# Substitutions in a minibinder against ATP-dependent Clp protease proteolytic subunit

The target is the ATP-dependent Clp protease proteolytic subunit.

Target sequence: MNSLSPDSKEKTQKRVWEYPVPIVKGDNPEQVDAYLTGTIDEPSYYNELCHVLGTAEEGHSVTLHINTPGGIVDTALMVAEAIENSKASVTANIYGTVASAGTVIALACDDLVTSRHVSFMIHNYSGGMQGKGHEMKARQKYTDAHLSSVFNYYYGGFLTEEEMERVIEGSDIWIGAEEVAKRWQDKLKKAEGSDNG

Starting binder sequence: SPDGLTPEERKEDRDAFFEKLEEILAPLNKVAFVITWMTIKNVLEANELSVSALLSDDASLQSLQFEFDNMFDDETAEMIREAIEKVRQ

This is the structural model for those sequences.
């Protein structure tokens, strides 16, 4: 993405908003905004975001503006891992609908900020990976084990055990802005209490 | 095509609109500009529409304004609404 390159070519460059995942630096180069709006697409669209996260220094901040129905789970996991490994302070600002694989990205951040009216939807990810034909049996078995691991890792402490069981069994869980904020704060509080023993 | 335009004509219409919108909105609130741009782009692509066609339809415009009202505080949503109207003229 040319918005991050000081050597980007001048007059023929795409405008920052023409890229699938805009990354914008303000007057302060230690603060970066990235925009994850729309479907979570192929991993290659996120390479520059992951590079920014991976090369950030202590004291840098990245704000992810997230409004997404979800998409490719493998992409979301790549981004979530980059977030977790980043030295930057990463904040998720969530808008409108954040669903499915998008909730993984949001919950991987260090902080989560809701807008006025948010729909946060968590479901089993069977629909996030697509395939055709008779080879799907082996892929399905791997996908089931993988998604269970992802599910427990990212939603533990945010969903209750009962809720996690309901989602695994096929229920959708829809959470509004106030409840997202409350669950996030409760999760942070539990992490603090656990550390203090 | 619902608007009678070729894909190239839709792109030109879109690019002209967003260039003008950037001039008005980005200096005021860059985050609002980028989110507005991406929101409109996603709607255009889902429906294969030009910006002119989208913004000429009252129901579509109201739906879009409702989304901005949900995403931003009242002042920012109004700023976006005014900027869109100014470019549309």
């Amino acid at each position: 993405m040319n918005s991050l390159s000081p050597d980007s070519k001048e007059k023929t460059q795409k405008r920052v908003w023409e890229y699938p995942v805009p990354i914008v630096k303000g007057d302060n180069p230690e603060q970066v905004d990235a925009y994850l709006t729309g479907t979570i697409d192929e991993p290659s669209y996120y390479n520059e975001l992951c590079h920014v996260l991976g090369t950030a220094e202590e004291g840098h901040s990245v704000t992810l503006h997230i409004n997404t129905p979800g998409g490719i789970v493998d992409t979301a996991l790549m981004v979530a891992e980059a977030i977790e490994n980043s030295k930057a302070s990463v904040t998720a600002n969530i808008y409108g609908t954040v669903a499915s694989a998008g909730t993984v990205i949001a919950l991987a951040c260090d902080d989560l900020v809701t807008s006025r009216h948010v729909s946060f939807m968590i479901h089993n990810y069977s629909g996030g990976m697509q395939g055709k034909g008779h080879e799907m049996k082996a892929r399905q078995k791997y996908t089931d084990a993988h998604l269970s691991s992802v599910f427990n890792y990212y939603y533990g402490g945010f969903l209750t055990e009962e809720e996690m069981e309901r989602v695994i069994e096929g229920s959708d869980i829809w959470i509004g802005a106030e409840e997202v904020a409350k669950r996030w704060q409760d999760k942070l509080k539990k992490a603090e209490g656990s550390d203090n023993g | 095509s619902p608007d009678g335009l070729t894909p190239e004509e839709r792109k030109e219409d879109r690019d002209a609109f967003f260039e003008k919108l950037e001039e008005i909105l980005a200096p005021l609130n860059k985050v609002a500009f980028v989110i507005t741009w991406m929101t409109i782009k996603n709607v255009l692509e889902a429906n294969e529409l030009s910006v002119s066609a989208l913004l000429s339809d009252d129901a579509s415009l109201q739906s879009l304004q409702f989304e901005f009202d949900n995403m931003f505080d009242d002042e920012t949503a109004e700023m976006i609404r005014e900027a869109i109207e100014k470019v549309r003229q």

All structures and outcomes here come from computational predictions of the binding interface, not from measurements.

## Trial 1: Ile35Met

Binder Ile35, in helix 2, rests against target Tyr35 and Tyr95. With methionine in its place, the variant scores above the starting design and becomes the incumbent, the design on which further substitutions are made.

Met35 keeps both tyrosine contacts and reaches target Thr37, while binder Phe72 settles against target Tyr95. A longer, unbranched side chain probably follows this aromatic surface more easily than isoleucine does.

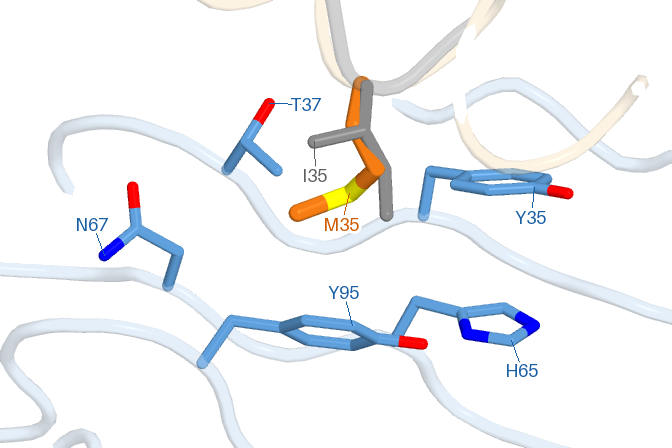
Ile35Met, with the old side chain in gray, the new one in orange, and target residues including Tyr35, Thr37 and Tyr95 in blue. Dashes in these pictures mark polar contacts in a single prediction; only those that persist from model to model count as bonds in the text.

## Trial 2: Val34Ser + Met71Gly

Binder Val34, in helix 2, touches target Pro22 and Tyr35, and binder Met71, in helix 4, lies against target Tyr95. Changing them to serine and glycine is strongly disfavored by the calculation.

The binder can no longer be placed reliably on the target. Both substitutions remove nonpolar surface, and glycine can also loosen a helix, so either could be responsible.

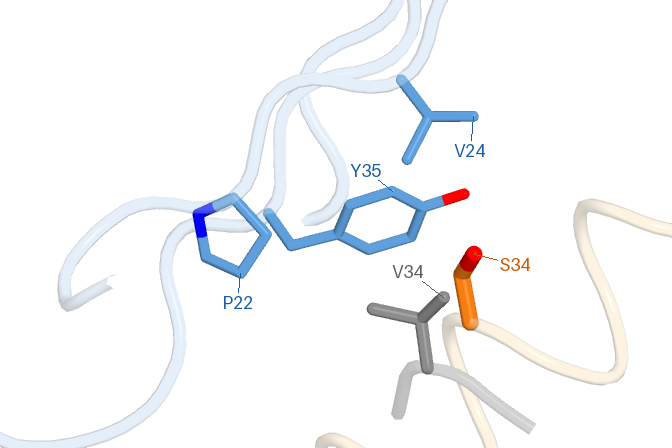
Val34Ser, shown with target Pro22, Val24 and Tyr35.

## Trial 3: Met38Phe + Asn70Gln

Binder Met38, in helix 2, sits against target Pro22 and Thr37, while binder Asn70, in helix 4, grazes target Gly96 and His117. The variant with phenylalanine and glutamine ranks far lower than the incumbent.

Phe38 keeps the same partners and Gln70 hydrogen-bonds to target His117, but binder Phe72 loses target Tyr95. The rigid ring may shift how the binder sits, although the two substitutions cannot be separated here.

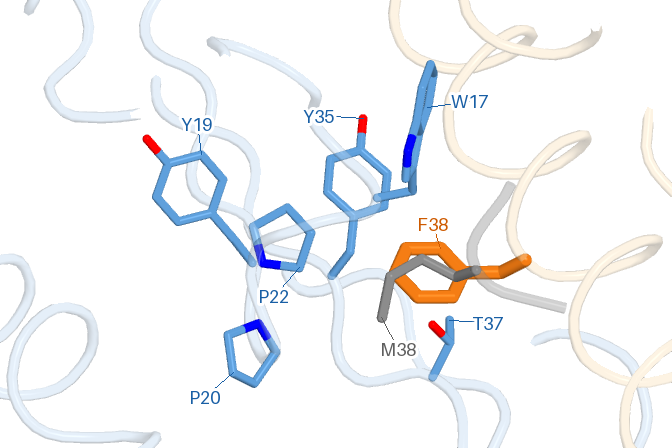
Met38Phe among target residues including Trp17, Pro22, Tyr35 and Thr37.

## Trial 4: Val31Ser

Binder Val31, in helix 2, leans on target His65. Serine here scores far below the incumbent.

The prediction gives no dependable arrangement of the two chains. Valine's methyl groups probably supply a nonpolar contact that a small hydroxyl side chain cannot replace.

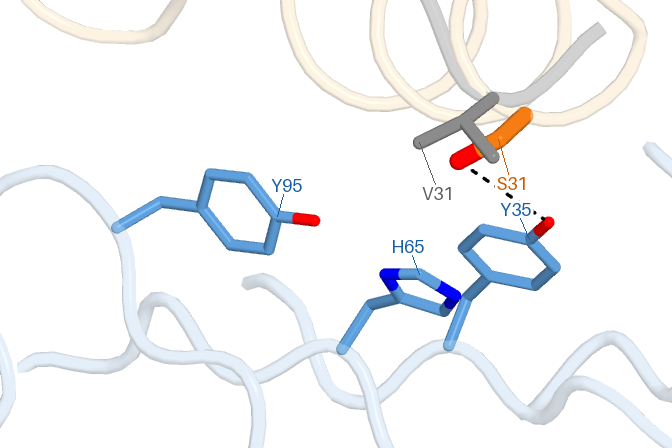
Val31Ser, shown with target Tyr35, His65 and Tyr95.

## Trial 5: Val31Phe + Asp69Gln

Binder Val31, the partner of target His65, becomes phenylalanine, and binder Asp69, which brushes target His117 from helix 4, becomes glutamine. The calculation strongly disfavors the pair.

The binder's placement is too uncertain for contacts to be read. Together with the serine result, this suggests that position 31 suits a compact nonpolar residue, though Gln69 may share the blame.

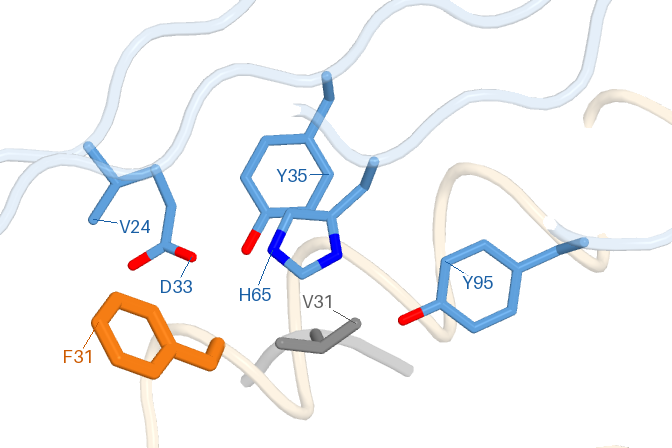
Val31Phe among target residues including Val24, Tyr35, His65 and Tyr95.

## Trial 6: Leu44Ser + Asp69Ala

Binder Leu44, in helix 2, has no consistent target partner, and binder Asp69 only skims target His117. With serine and alanine at these positions, the variant ranks higher and becomes the incumbent, carrying Met35 along.

Ser44 likewise finds no steady partner and Ala69 stays at the fringe of target His117, but binder Phe18 now meets target Arg15. Alanine favors a helix more than aspartate does, which may help. The local contacts do not explain the gain, and neither substitution can be credited alone.

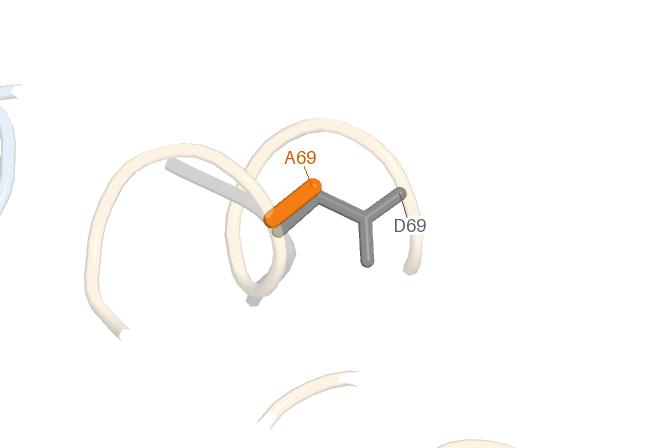
Asp69Ala, with no target residue near enough to be drawn.

## Trial 7: Lys11Tyr

Binder Lys11, in helix 1, makes marginal contact with target Glu18. Tyrosine at this position scores below the incumbent.

Tyr11 hydrogen-bonds to that glutamate, binder Asp15 no longer sits close to its like charge, and binder Met35 picks up target Thr37. These changes look helpful, so the cost may lie in removing a positive charge near two acidic residues.

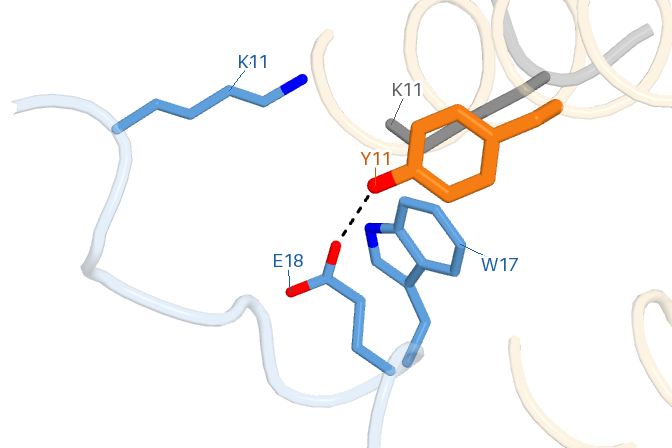
Binder Lys11Tyr, shown with the target's own Lys11, Trp17 and Glu18.

## Trial 8: Ala69Asn + Asp73Trp

Binder Ala69 lightly touches target His117, and binder Asp73, in a loop, has no lasting target contact. Substituting asparagine and tryptophan is disfavored by the calculation.

Trp73 lies against target Arg116, and Asn69 grazes target Arg116 and His117. Binder Asn70 gains a backbone hydrogen bond with that histidine, but binder Asn42 loses its hydrogen bond to the backbone of target Thr37. New contacts at one edge may come at the expense of a more useful one elsewhere.

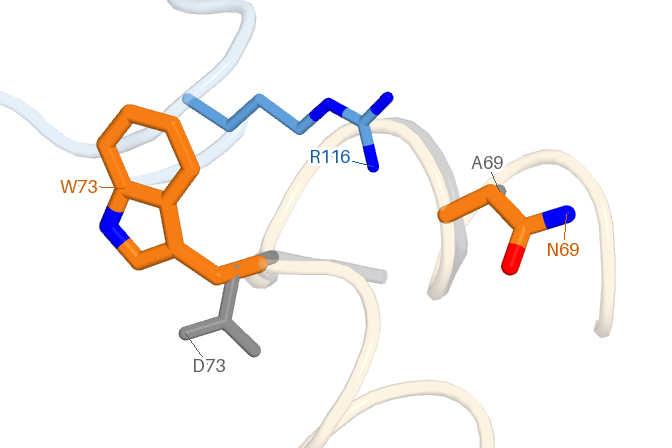
Ala69Asn + Asp73Trp, shown with target Arg116.

## Trial 9: Phe18Lys

Binder Phe18, in helix 1, nestles against target Arg15 and Trp17. The lysine variant ranks lower than the incumbent.

Lys18 holds no steady contact with the target. The likely cost is the loss of a ring that can lie against arginine and tryptophan, perhaps compounded by placing a positive charge near target Arg15.

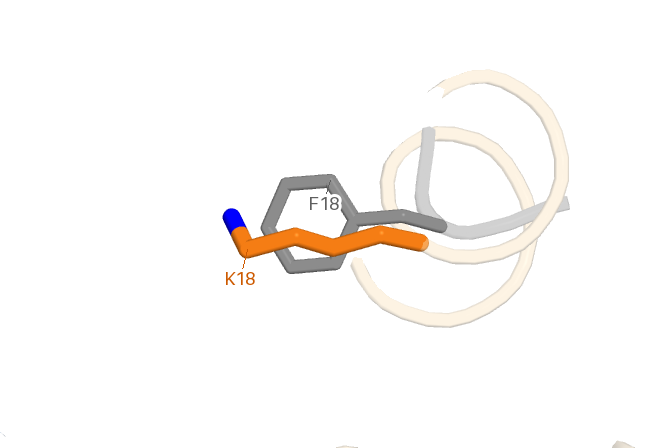
Phe18Lys, with the old binder overlaid on the new pose and no target residue near enough to be drawn.

## Trial 10: Met35Phe

In the incumbent, binder Met35 contacts target Tyr35 and Tyr95. Phenylalanine in its place scores far below it.

No trustworthy binding geometry emerges. Although an aromatic ring can pair well with tyrosines, it may be too broad and rigid for the space that methionine occupies.

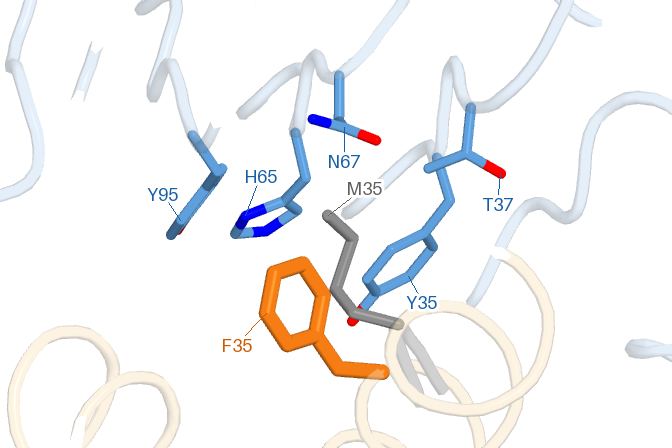
Met35Phe among target residues including Tyr35, Thr37 and Tyr95.

## Trial 11: Phe72Ile

Binder Phe72 reaches from a loop to target Tyr95. Replacing it with isoleucine is strongly disfavored by the calculation.

The prediction no longer settles on a position for the binder. Since isoleucine is also hydrophobic, the reach and flat face of phenylalanine are probably what matter.

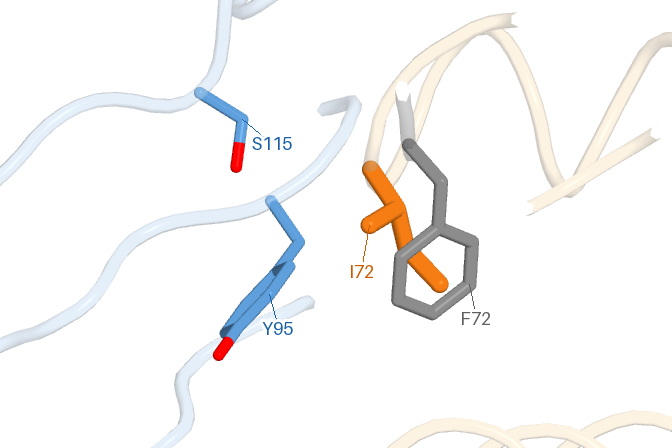
Phe72Ile, with the variant overlaid on the earlier design's pose beside target Tyr95 and Ser115.

## Trial 12: Met38Leu

Binder Met38, which lies on target Pro22 and Thr37, now changes alone, to leucine. The variant ranks far lower than the incumbent.

Leu38 touches target Tyr35 and Thr37 but leaves Pro22. Binder Lys30 and Ala69 gain contacts with target Val24 and Arg116, respectively, while binder Phe18 loses target Arg15 and binder Asn42 loses its hydrogen bond to target Thr37. The shorter, branched side chain seems to reseat the binder. A need for methionine's shape would also fit trial 3.

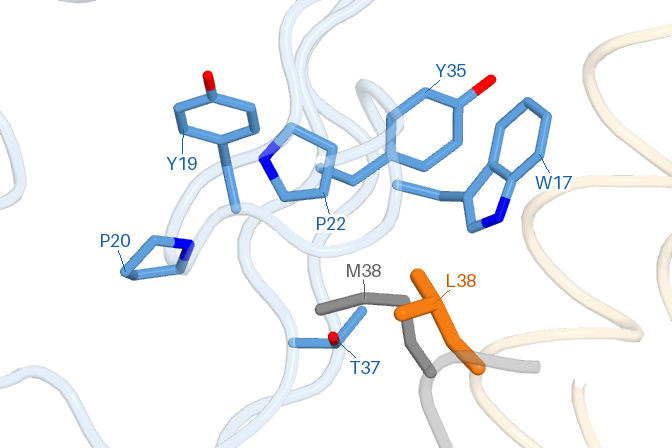
Met38Leu among target residues including Pro22, Tyr35 and Thr37.

## Trial 13: Met35His

Histidine replaces binder Met35 against target Tyr35 and Tyr95. This variant scores far below the incumbent.

The modelled complex is too uncertain to interpret. Histidine shares phenylalanine's rigidity and adds polar atoms that are costly to bury without partners, which supports a preference for a flexible nonpolar chain here.

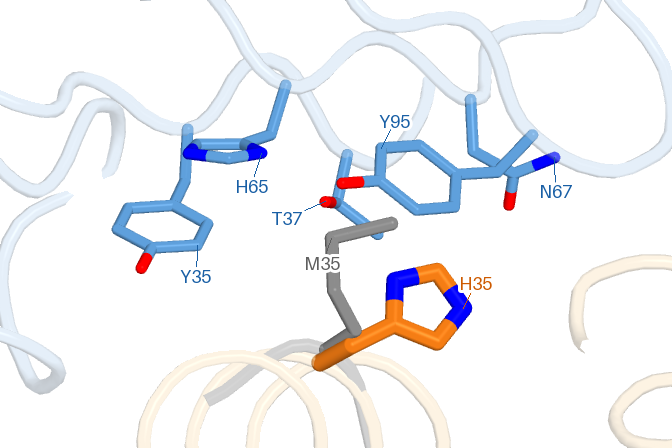
Met35His, with the variant overlaid on the earlier design's pose among target residues including Tyr35, Thr37 and Tyr95.

## Trial 14: Met35Phe + Asn42Thr

Binder Met35, beside target Tyr35 and Tyr95, becomes phenylalanine, and binder Asn42, which hydrogen-bonds from helix 2 to the backbone of target Thr37, becomes threonine. The calculation strongly disfavors the combination.

Again the binder has no reliable placement. Met35Phe has this effect alone, so the trial shows that threonine does not rescue it but says little about Asn42 itself.

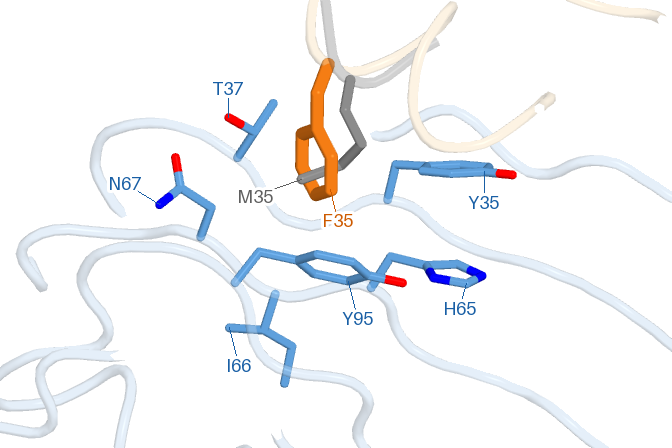
Met35Phe among target residues including Tyr35, Thr37, Asn67 and Tyr95.

## Trial 15: Glu22Arg + Met71Gln

Binder Glu22, in helix 1, forms a salt bridge with target Arg15 and touches target Trp17. Binder Met71 rests on target Asn67 and Tyr95, and its backbone hydrogen-bonds to target Ser115. With arginine and glutamine in their places, the variant ranks far lower than the incumbent.

Arg22 has no stable partner, Gln71 retains only target Tyr95, and binder Phe18 loses target Arg15. The reversed charge probably repels that arginine, and glutamine offers less nonpolar surface than methionine. Either or both could account for the drop.

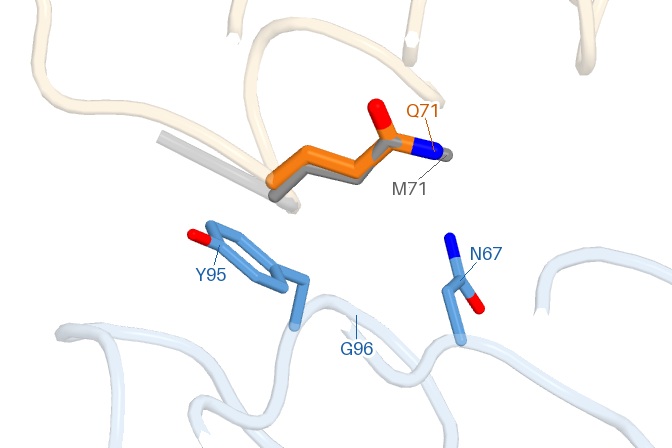
Met71Gln, shown with target Asn67, Tyr95 and Gly96.

## Trial 16: Asn70Ser

Binder Asn70 makes glancing contact with target Gly96 and His117. Serine here scores below the incumbent.

Ser70 forms a backbone-to-backbone hydrogen bond with target His117. Binder Asp15 and Glu19 engage target Trp17 and binder Met35 reaches target Thr37, while binder Phe18 loses target Arg15. These contacts do not readily explain the decline.

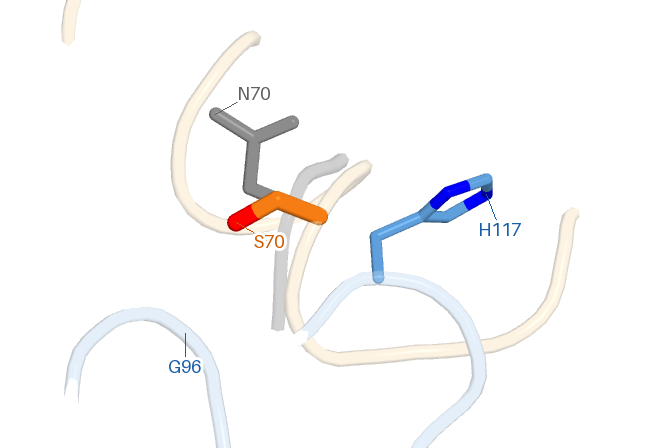
Asn70Ser, shown with target Gly96 and His117.

## Trial 17: Trp37Ala

Binder Trp37, in helix 2, presses against target Trp17. Trimming it to alanine is strongly favored by the calculation, and the variant becomes the incumbent.

Ala37 hardly reaches target Trp17, but binder helix 1 gathers around that ring: Arg14 and Glu19 lie against it, and Asp15 hydrogen-bonds to it. Binder Phe18 gives up target Arg15. The binder's bulky tryptophan may have obstructed a closer fit around the target's own. Some of the same contacts appear in trial 16 without benefit, so the extra room may matter more than any one of them.

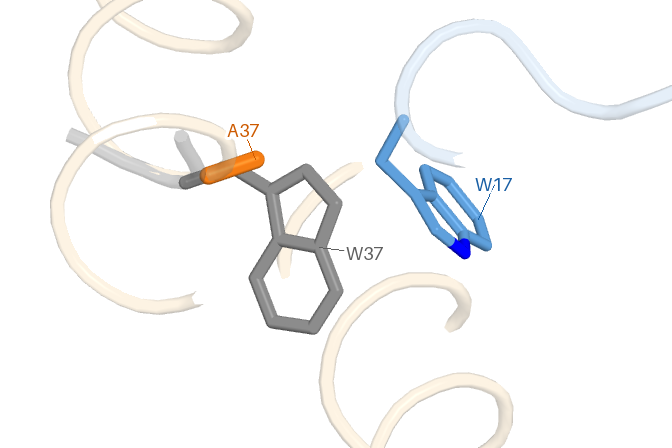
Binder Trp37Ala, shown with target Trp17.

## Ile35Met + Trp37Ala + Leu44Ser + Asp69Ala

The best design overall carries these four substitutions. It ranks far higher than the start, and its interface is predicted with confidence.

Final binder sequence: SPDGLTPEERKEDRDAFFEKLEEILAPLNKVAFVMTAMTIKNVSEANELSVSALLSDDASLQSLQFEFANMFDDETAEMIREAIEKVRQ

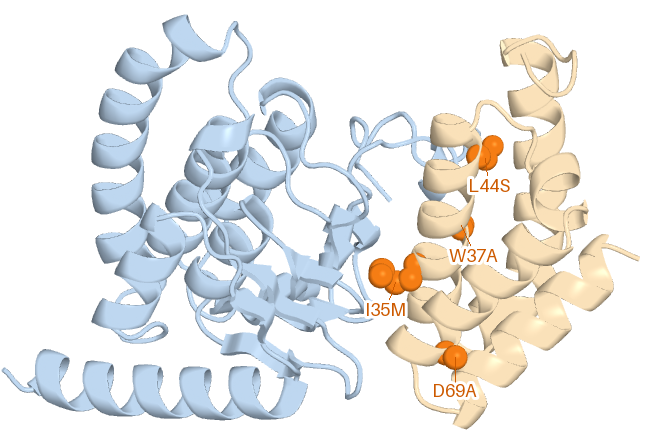
The whole final complex, with the target in pale blue, the binder in pale orange, and binder Met35, Ala37, Ser44 and Ala69 as orange spheres.

## What this target wants from a binder

The predictions favor a closely fitted nonpolar face on binder helix 2. Flexible methionines suit position 35, against target Tyr35, Thr37 and Tyr95, and position 38, against target Trp17, Pro22 and Thr37. Compact valine suits position 31, beside target His65. Target Tyr95 is also covered by binder Phe72, where the ring appears important, and by binder Met71. Keeping binder Val34 and Met71 nonpolar looks sensible, although that evidence comes only from paired substitutions.

Around target Trp17, the predictions favor a small residue at binder position 37 and an aromatic one at 18, with helix 1 close against the target's ring. Polar contacts border these patches in the final model: binder Lys11 pairs with target Glu18, binder Glu19 pairs with target Arg15, and binder Lys41 and Asn42 hydrogen-bond to the target backbone at Trp17 and Thr37, respectively.

On the binder, the calculations argue against rings at 35, leucine at 38, isoleucine at 72, serine at 31 or 70, tyrosine at 11, and new positive charge near target Arg15. Several lower-ranked variants gain hydrogen bonds, so the fit of the nonpolar side chains appears to be the better guide to predicted binding.